The starting design is a nanobody directed at a metalloregulator transcription factor of the ArsR/SmtB family.

Target sequence: MQLAPTDVFKSLADDTRLRITLLIASADELCVCELTESLQTSQPKISRHLSLLRSTGLLLDRRQGQWVYYRLHPQLPVWVLNILQQTLAANQQWLADDLQRLQAMPRGPLNQPVCN

Starting nanobody: QVQLVESGGGLVQAGGSLRLSCAASGFLNPGSTMHWYRQAPGKEREWVAAITLLIGYTHYADSVKGRFTISRDNAKNTVYLQMNSLKPEDTAVYYCNVRNWEDEAGPDTYWGQGTQVTVSA

Modelled complex:
Amino acid sequence: MQLAPTDVFKSLADDTRLRITLLIASADELCVCELTESLQTSQPKISRHLSLLRSTGLLLDRRQGQWVYYRLHPQLPVWVLNILQQTLAANQQWLADDLQRLQAMPRGPLNQPVCN
Amino acid sequence: QVQLVESGGGLVQAGGSLRLSCAASGFLNPGSTMHWYRQAPGKEREWVAAITLLIGYTHYADSVKGRFTISRDNAKNTVYLQMNSLKPEDTAVYYCNVRNWEDEAGPDTYWGQGTQVTVSA
Repeated sequence: MQLAPTDVFKSLADDTRLRITLLIASADELCVCELTESLQTSQPKISRHLSLLRSTGLLLDRRQGQWVYYRLHPQLPVWVLNILQQTLAANQQWLADDLQRLQAMPRGPLNQPVCN
Repeated sequence: QVQLVESGGGLVQAGGSLRLSCAASGFLNPGSTMHWYRQAPGKEREWVAAITLLIGYTHYADSVKGRFTISRDNAKNTVYLQMNSLKPEDTAVYYCNVRNWEDEAGPDTYWGQGTQVTVSA
């Protein structure tokens, strides 16, 4: 996978998209309901941002039943992964409320979200 | 193809410690997350802890926070679970797991065969 640096930074130059991407980077994958709850933002707005992140090549989605899950694209270059991980490590306070809401969501015994 | 092999289980008295290992063979995507799960007799399998392979962010189930520590050695392709202050309710078969994304077709999920941990009162 080839990603132009400008495309990566343009996609991340939005408060909501950066928060979405960093929350996903902190986890294995997140479903749309986890993102709407964590970010306190409507599902249509979250879905629009997810579509942009996917089309840039930063995220990959999968469907399981009626649920859509998002993760970092498995073919992301290491330099992109390092930017995301260092940003997350250095800015956890900026995400603190979002992370707290995500961690407070009810989960099943396999750490699966209880959505809808 | 990834293979996962757990080791380090055994019998220990309450309050004791054990360290589990999960050795992986094959290619792991650097963006993958390794998990520990456990299953007690007659109960559903439950999630215990996770660590991201590239950056090492850790997450724990509430029941083990402060007692268990997950870590990794990427050079050895191995993840560890240090279990301290063990309780009889920690008795279970412990499994390691990875969802390894090799392409866009979806994740390949791999489980180890498990290692028994028994904590006596």

Residues are numbered sequentially along each chain, not by an antibody scheme. All structures and binding effects here are computed from modelled interfaces, and none is measured.

In the nanobody's CDR1, Asn29 hydrogen-bonds to the backbone of target Pro74, and Thr33 rests against target Asp28. CDR2 meets a helix, with Leu54, Ile55 and Tyr57 covering target Leu81, Gln85 and Leu88. In CDR3, Arg99 forms a salt bridge with target Asp28, Trp101 lies across target Leu60, Arg71 and Pro74, and Glu104 hydrogen-bonds to target His73. Framework residues Tyr37, Arg45, Glu46 and Trp47 hold the target's loop from Pro109 to Asn111. This design is the first lead, and every substitution below is in the nanobody.

Pro30Ile + Gly31Asp is predicted to diminish binding. Both original CDR1 residues only graze target Leu81, and the variant cannot be placed reliably. Proline and glycine often set a loop's shape, which may be disturbed here.

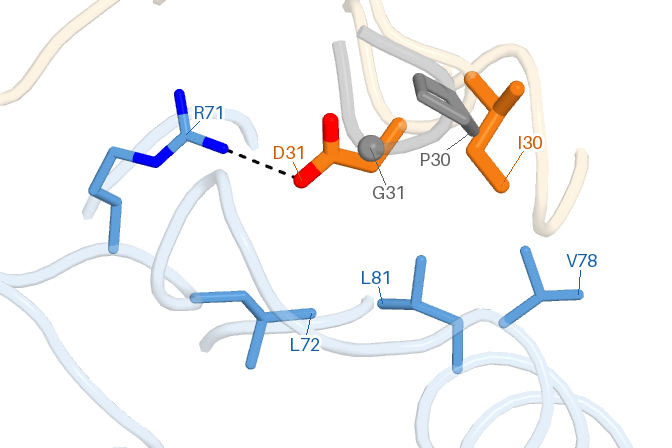
Pro30Ile + Gly31Asp near target Arg71, Leu72 and Leu81, with old side chains in gray, new ones in orange and target residues in blue. Dashes in these pictures mark polar contacts in a single prediction; the text goes by what most predictions agree on, which may be fewer bonds.

His59Leu + Trp101Glu is predicted to be severely damaging. His59 only brushes target Ser26, whereas Trp101 spreads over target Leu60, Arg71 and Pro74. The variant has no dependable binding mode. Losing the broad aromatic ring is a plausible cause, though neither substitution is tested alone.

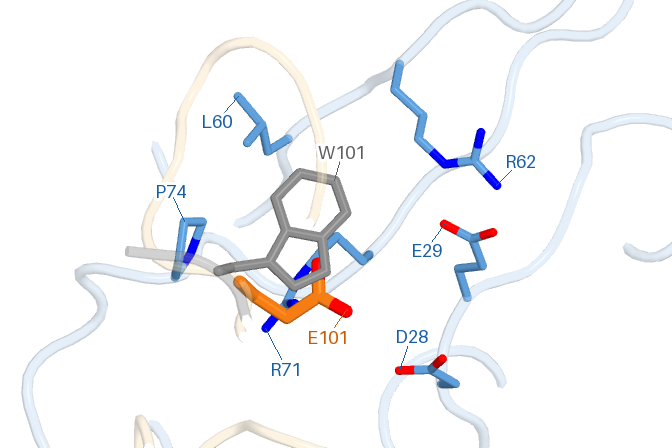
Trp101Glu, laid onto the earlier design's pose, with target Leu60, Arg62, Arg71 and Pro74.

For Ile55Trp + Asp103Pro, the prediction is diminished binding. Ile55 lies against target Gln85 and bonds to it through its backbone, while Asp103 sits at the fringe by target Pro74. The variant's placement is uncertain. Tryptophan might crowd the helix, or proline might distort CDR3.

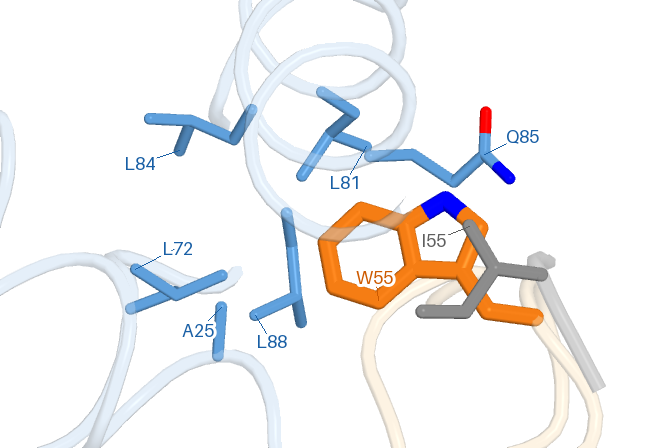
Ile55Trp among target Ala25, Leu81, Gln85 and Leu88.

Tyr57Trp is predicted to be tolerated. The larger ring keeps tyrosine's contact with target Leu88 and also reaches target Ser26 and Leu99. The extra coverage brings no clear gain, so the starting design remains the current lead.

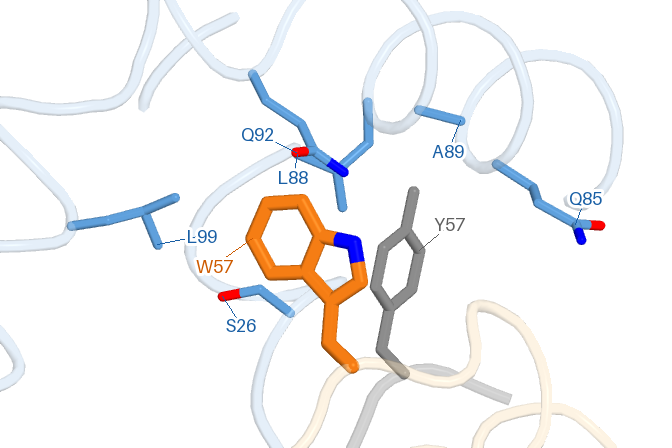
Tyr57Trp beside target Ser26, Leu88 and Leu99.

Leu54Asp is predicted to diminish binding sharply. Leucine covers target Leu81 and Gln85, and with aspartate no convincing complex emerges. A short, charged side chain probably cannot replace that hydrophobic contact and is costly to shield from water.

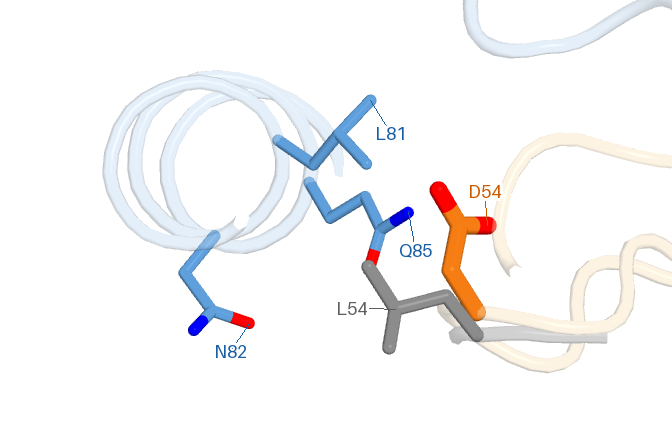
Leu54Asp, laid onto the earlier design's pose, with target Leu81, Asn82 and Gln85.

Thr33Gly + Glu102Ala is predicted to boost binding greatly and becomes the current lead. Where threonine leaned on target Asp28, glycine hydrogen-bonds to it through the backbone. Glu102 only skimmed target Gln75, and alanine makes no lasting contact. CDR2 also engages further: Thr52 meets target Ala27, and Tyr57 and the Thr58 backbone reach target Gln103. Framework Arg45 leaves target Leu110. Removing the threonine side chain may allow a closer fit, although removing the charge at 102 could also contribute.

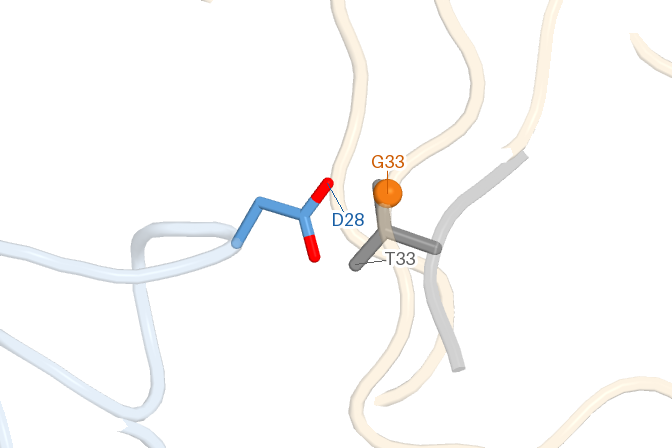
Thr33Gly next to target Asp28.

With His35Phe, binding is predicted to fall steeply. In the current lead, this CDR1 histidine hydrogen-bonds to target Asp28, and the variant finds no reliable position. Phenylalanine cannot offer that bond and would probably leave the carboxylate against a nonpolar ring.

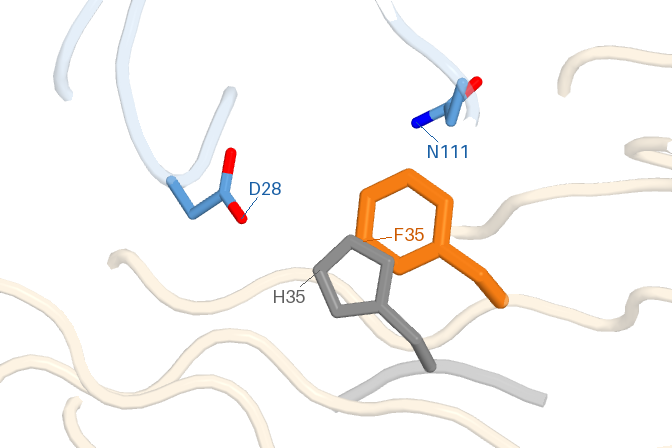
His35Phe with target Asp28 and Asn111.

Tyr57Val is predicted to be advantageous and is carried forward. In the current lead, tyrosine touches target Ser26 and Leu99 and hydrogen-bonds to target Gln103. Valine keeps the Ser26 and Leu99 contacts, while the nanobody's His59 picks up a bond to Gln103 and Ile55 no longer lies against target Gln85. Since tryptophan was neutral earlier, a ring seems to fit but to be unnecessary, and valine may leave His59 more room.

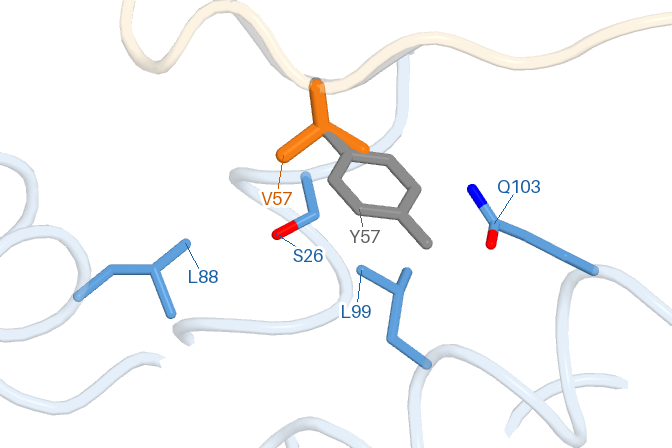
Tyr57Val among target Ser26, Leu88, Leu99 and Gln103.

Thr52Trp is predicted to be highly damaging. Tryptophan keeps threonine's contacts with target Ser26 and Ala27 and extends to Asp28. However, Pro30 loses target Leu81, Val57 loses target Leu99, and the Thr58 backbone loses its bond to target Gln103. The rigid ring appears to prop the surfaces apart.

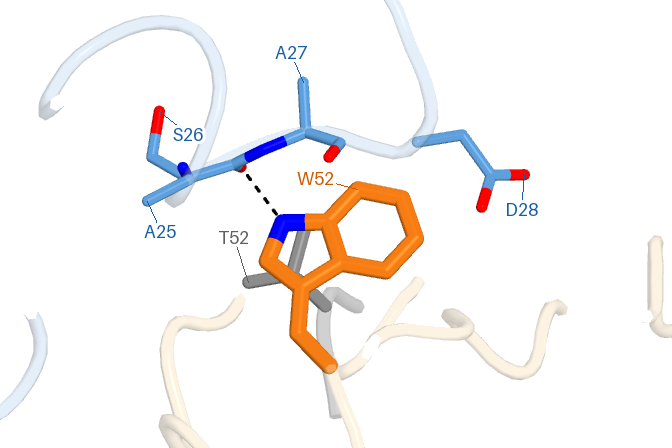
Thr52Trp against target Ser26, Ala27 and Asp28.

A large drop in binding is predicted for Gly33Asp. Glycine sits just beside target Asp28, and the variant cannot be positioned with confidence. Aspartate puts a side chain back here and sets one negative charge next to another, so both crowding and repulsion are plausible.

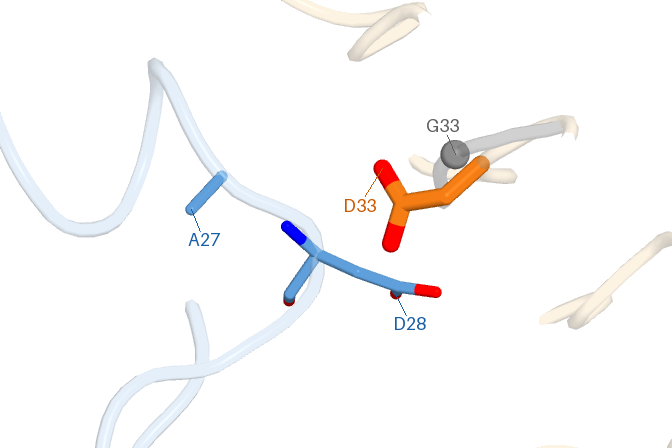
Gly33Asp, laid onto the earlier design's pose, with target Ala27 and Asp28.

Ser32Asp is predicted to diminish binding greatly. Serine lies lightly against target Asp28 and Arg71. Aspartate forms a salt bridge with Arg71, and Trp101 gains target Asp61, but the Asn29 bond to target Pro74 disappears, as do the Val57 and Thr58 contacts with target Leu99 and Gln103. The new ion pair seems to come at the expense of the wider fit.

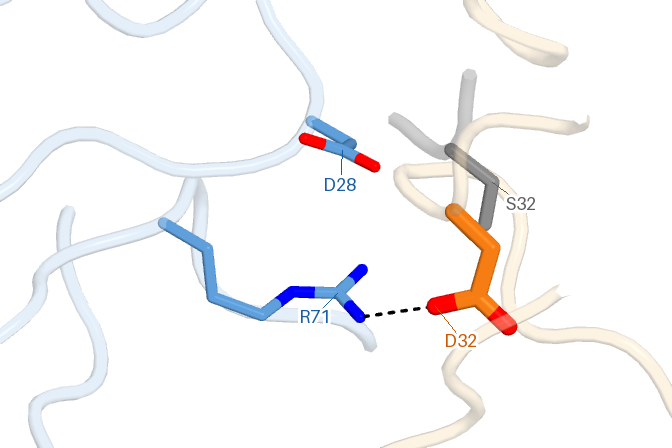
Ser32Asp with target Asp28 and Arg71.

Gly31Gln + Leu54Lys is predicted to be very damaging. Glycine has only marginal contacts, whereas glutamine hydrogen-bonds to target Arg71 and the His73 backbone and touches Leu72 and Leu81. Lysine retains leucine's contacts with target Leu81 and Gln85 and adds a bond to Asn82. Meanwhile, Ile55 shifts from target Leu88 to Gln85, and Val57 leaves target Leu99. The polar gains may not repay the lost hydrophobic contacts, though the two substitutions cannot be judged separately.

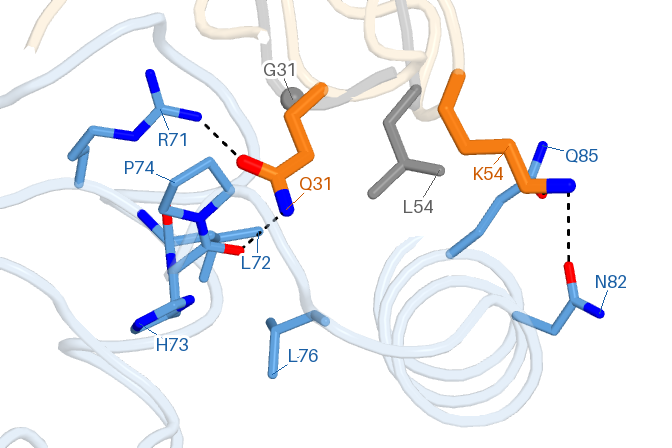
Gly31Gln + Leu54Lys with target Arg71, Leu72, His73, Asn82 and Gln85.

Asp103Glu, too, is predicted to diminish binding markedly. This CDR3 residue trades faint contact with target Pro74 and Gln75 for faint contact with target Leu60. Elsewhere, Ile55 regains target Gln85, while Pro30, Val57 and Thr58 lose target Leu81, Leu99 and Gln103, respectively. The local contacts do not explain so large an effect.

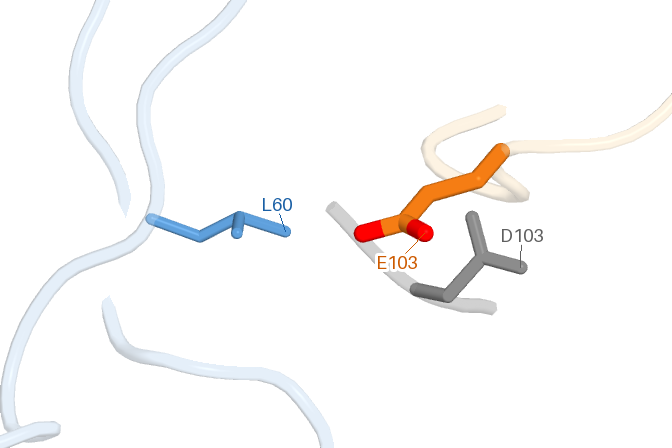
Asp103Glu near target Leu60, with the old nanobody laid onto the new pose.

Thr52Met + Ile55Val is predicted to boost binding, and the pair joins the current lead. The partners stay the same: target Ser26 and Ala27 for position 52, and target Ala25 and Leu88 for position 55. Flexible methionine may settle where tryptophan could not, and valine may fit more neatly, but the contacts do not reveal the source of the gain.

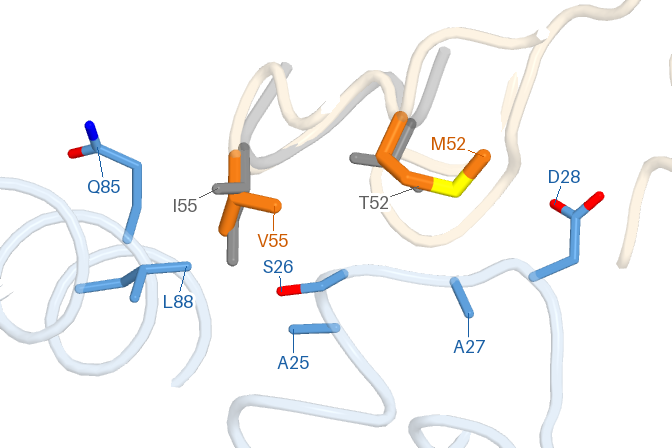
Thr52Met + Ile55Val with target Ala25, Ser26, Ala27 and Leu88.

Asn29Asp leaves predicted binding essentially unchanged and is not kept. A hydrogen bond to the backbone of target Pro74 gives way to a salt bridge with target Arg71, apparently an even trade.

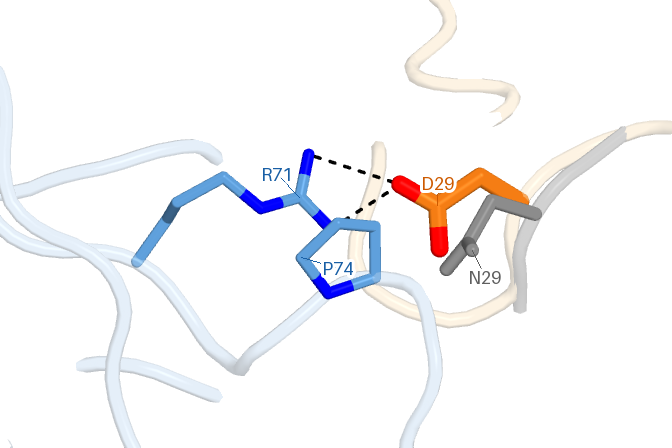
Asn29Asp with target Arg71 and Pro74.

Gly31Asp + Ser32Pro is predicted to be severely damaging. The original residues graze target Asp28, and neither replacement holds a steady contact. Pro30, Arg45 and Met52 gain contacts with target Pro74, Leu110 and Asp28, respectively. However, Asn29 and Gly33 lose their bonds to target Pro74 and Asp28, and Leu54 leaves target Gln85. This pattern suggests a reshaped CDR1.

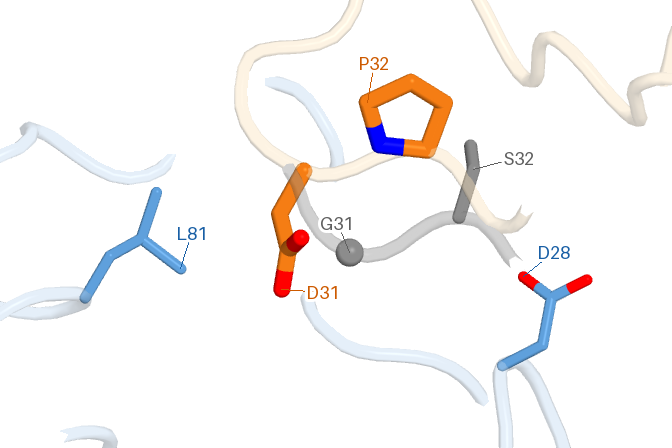
Gly31Asp + Ser32Pro near target Asp28 and Leu81.

Thr58Asp is predicted to be tolerated, with no gain that would change the current lead. Both residues bond to target Gln103 through their backbone, which probably explains why the side chain matters little.

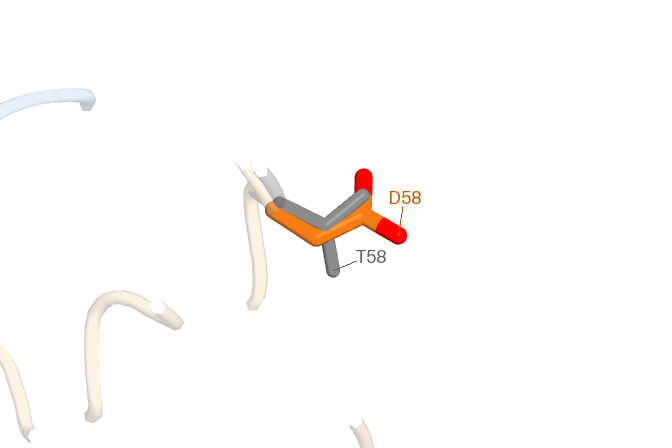
Thr58Asp, with no target residue close enough to be drawn.

The best design overall carries Thr33Gly + Thr52Met + Ile55Val + Tyr57Val + Glu102Ala. It is predicted to bind far better than the starting design, through a confidently modelled interface.

Final nanobody: QVQLVESGGGLVQAGGSLRLSCAASGFLNPGSGMHWYRQAPGKEREWVAAIMLLVGVTHYADSVKGRFTISRDNAKNTVYLQMNSLKPEDTAVYYCNVRNWADEAGPDTYWGQGTQVTVSA

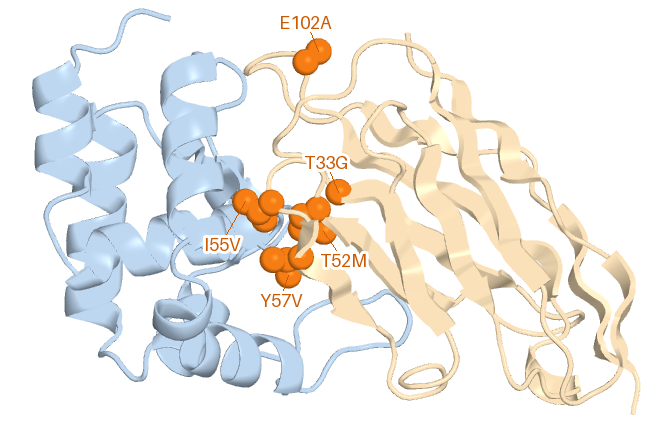
The whole final complex, with the target in pale blue, the nanobody in pale orange and side chains that differ from the start as orange spheres.

Against this target, the predictions favor a close fit around its Asp28, with glycine at nanobody position 33 and a hydrogen-bonding histidine at 35. In CDR2 they favor aliphatic side chains: Met52 on target Ser26 and Ala27, Leu54 on target Leu81 and Gln85, Val55 on target Ala25 and Leu88, and Val57 on target Ser26 and Leu99. Target Gln103 is held by His59 and the backbone at 58.

The rest of the modelled interface is retained from the start, though mostly without individual tests. Trp101 supplies an aromatic face for target Arg62, Arg71 and Pro74, Glu104 bonds to target His73, and Arg99 now pairs with target Glu29, despite lying near the like-charged Arg62. Framework Tyr37 and Trp47 cover target Leu110.

Positions 29 and 58 accept aspartate, but the predictions argue against it at 32, 33 and 54. They also disfavor a bulky ring at 52, a nonpolar ring at 35 and lengthening Asp103, and every variant that replaces Gly31 fares worse, though always alongside another substitution. Added hydrogen bonds or salt bridges are not favored when they come with the loss of established contacts, especially that between Val57 and target Leu99.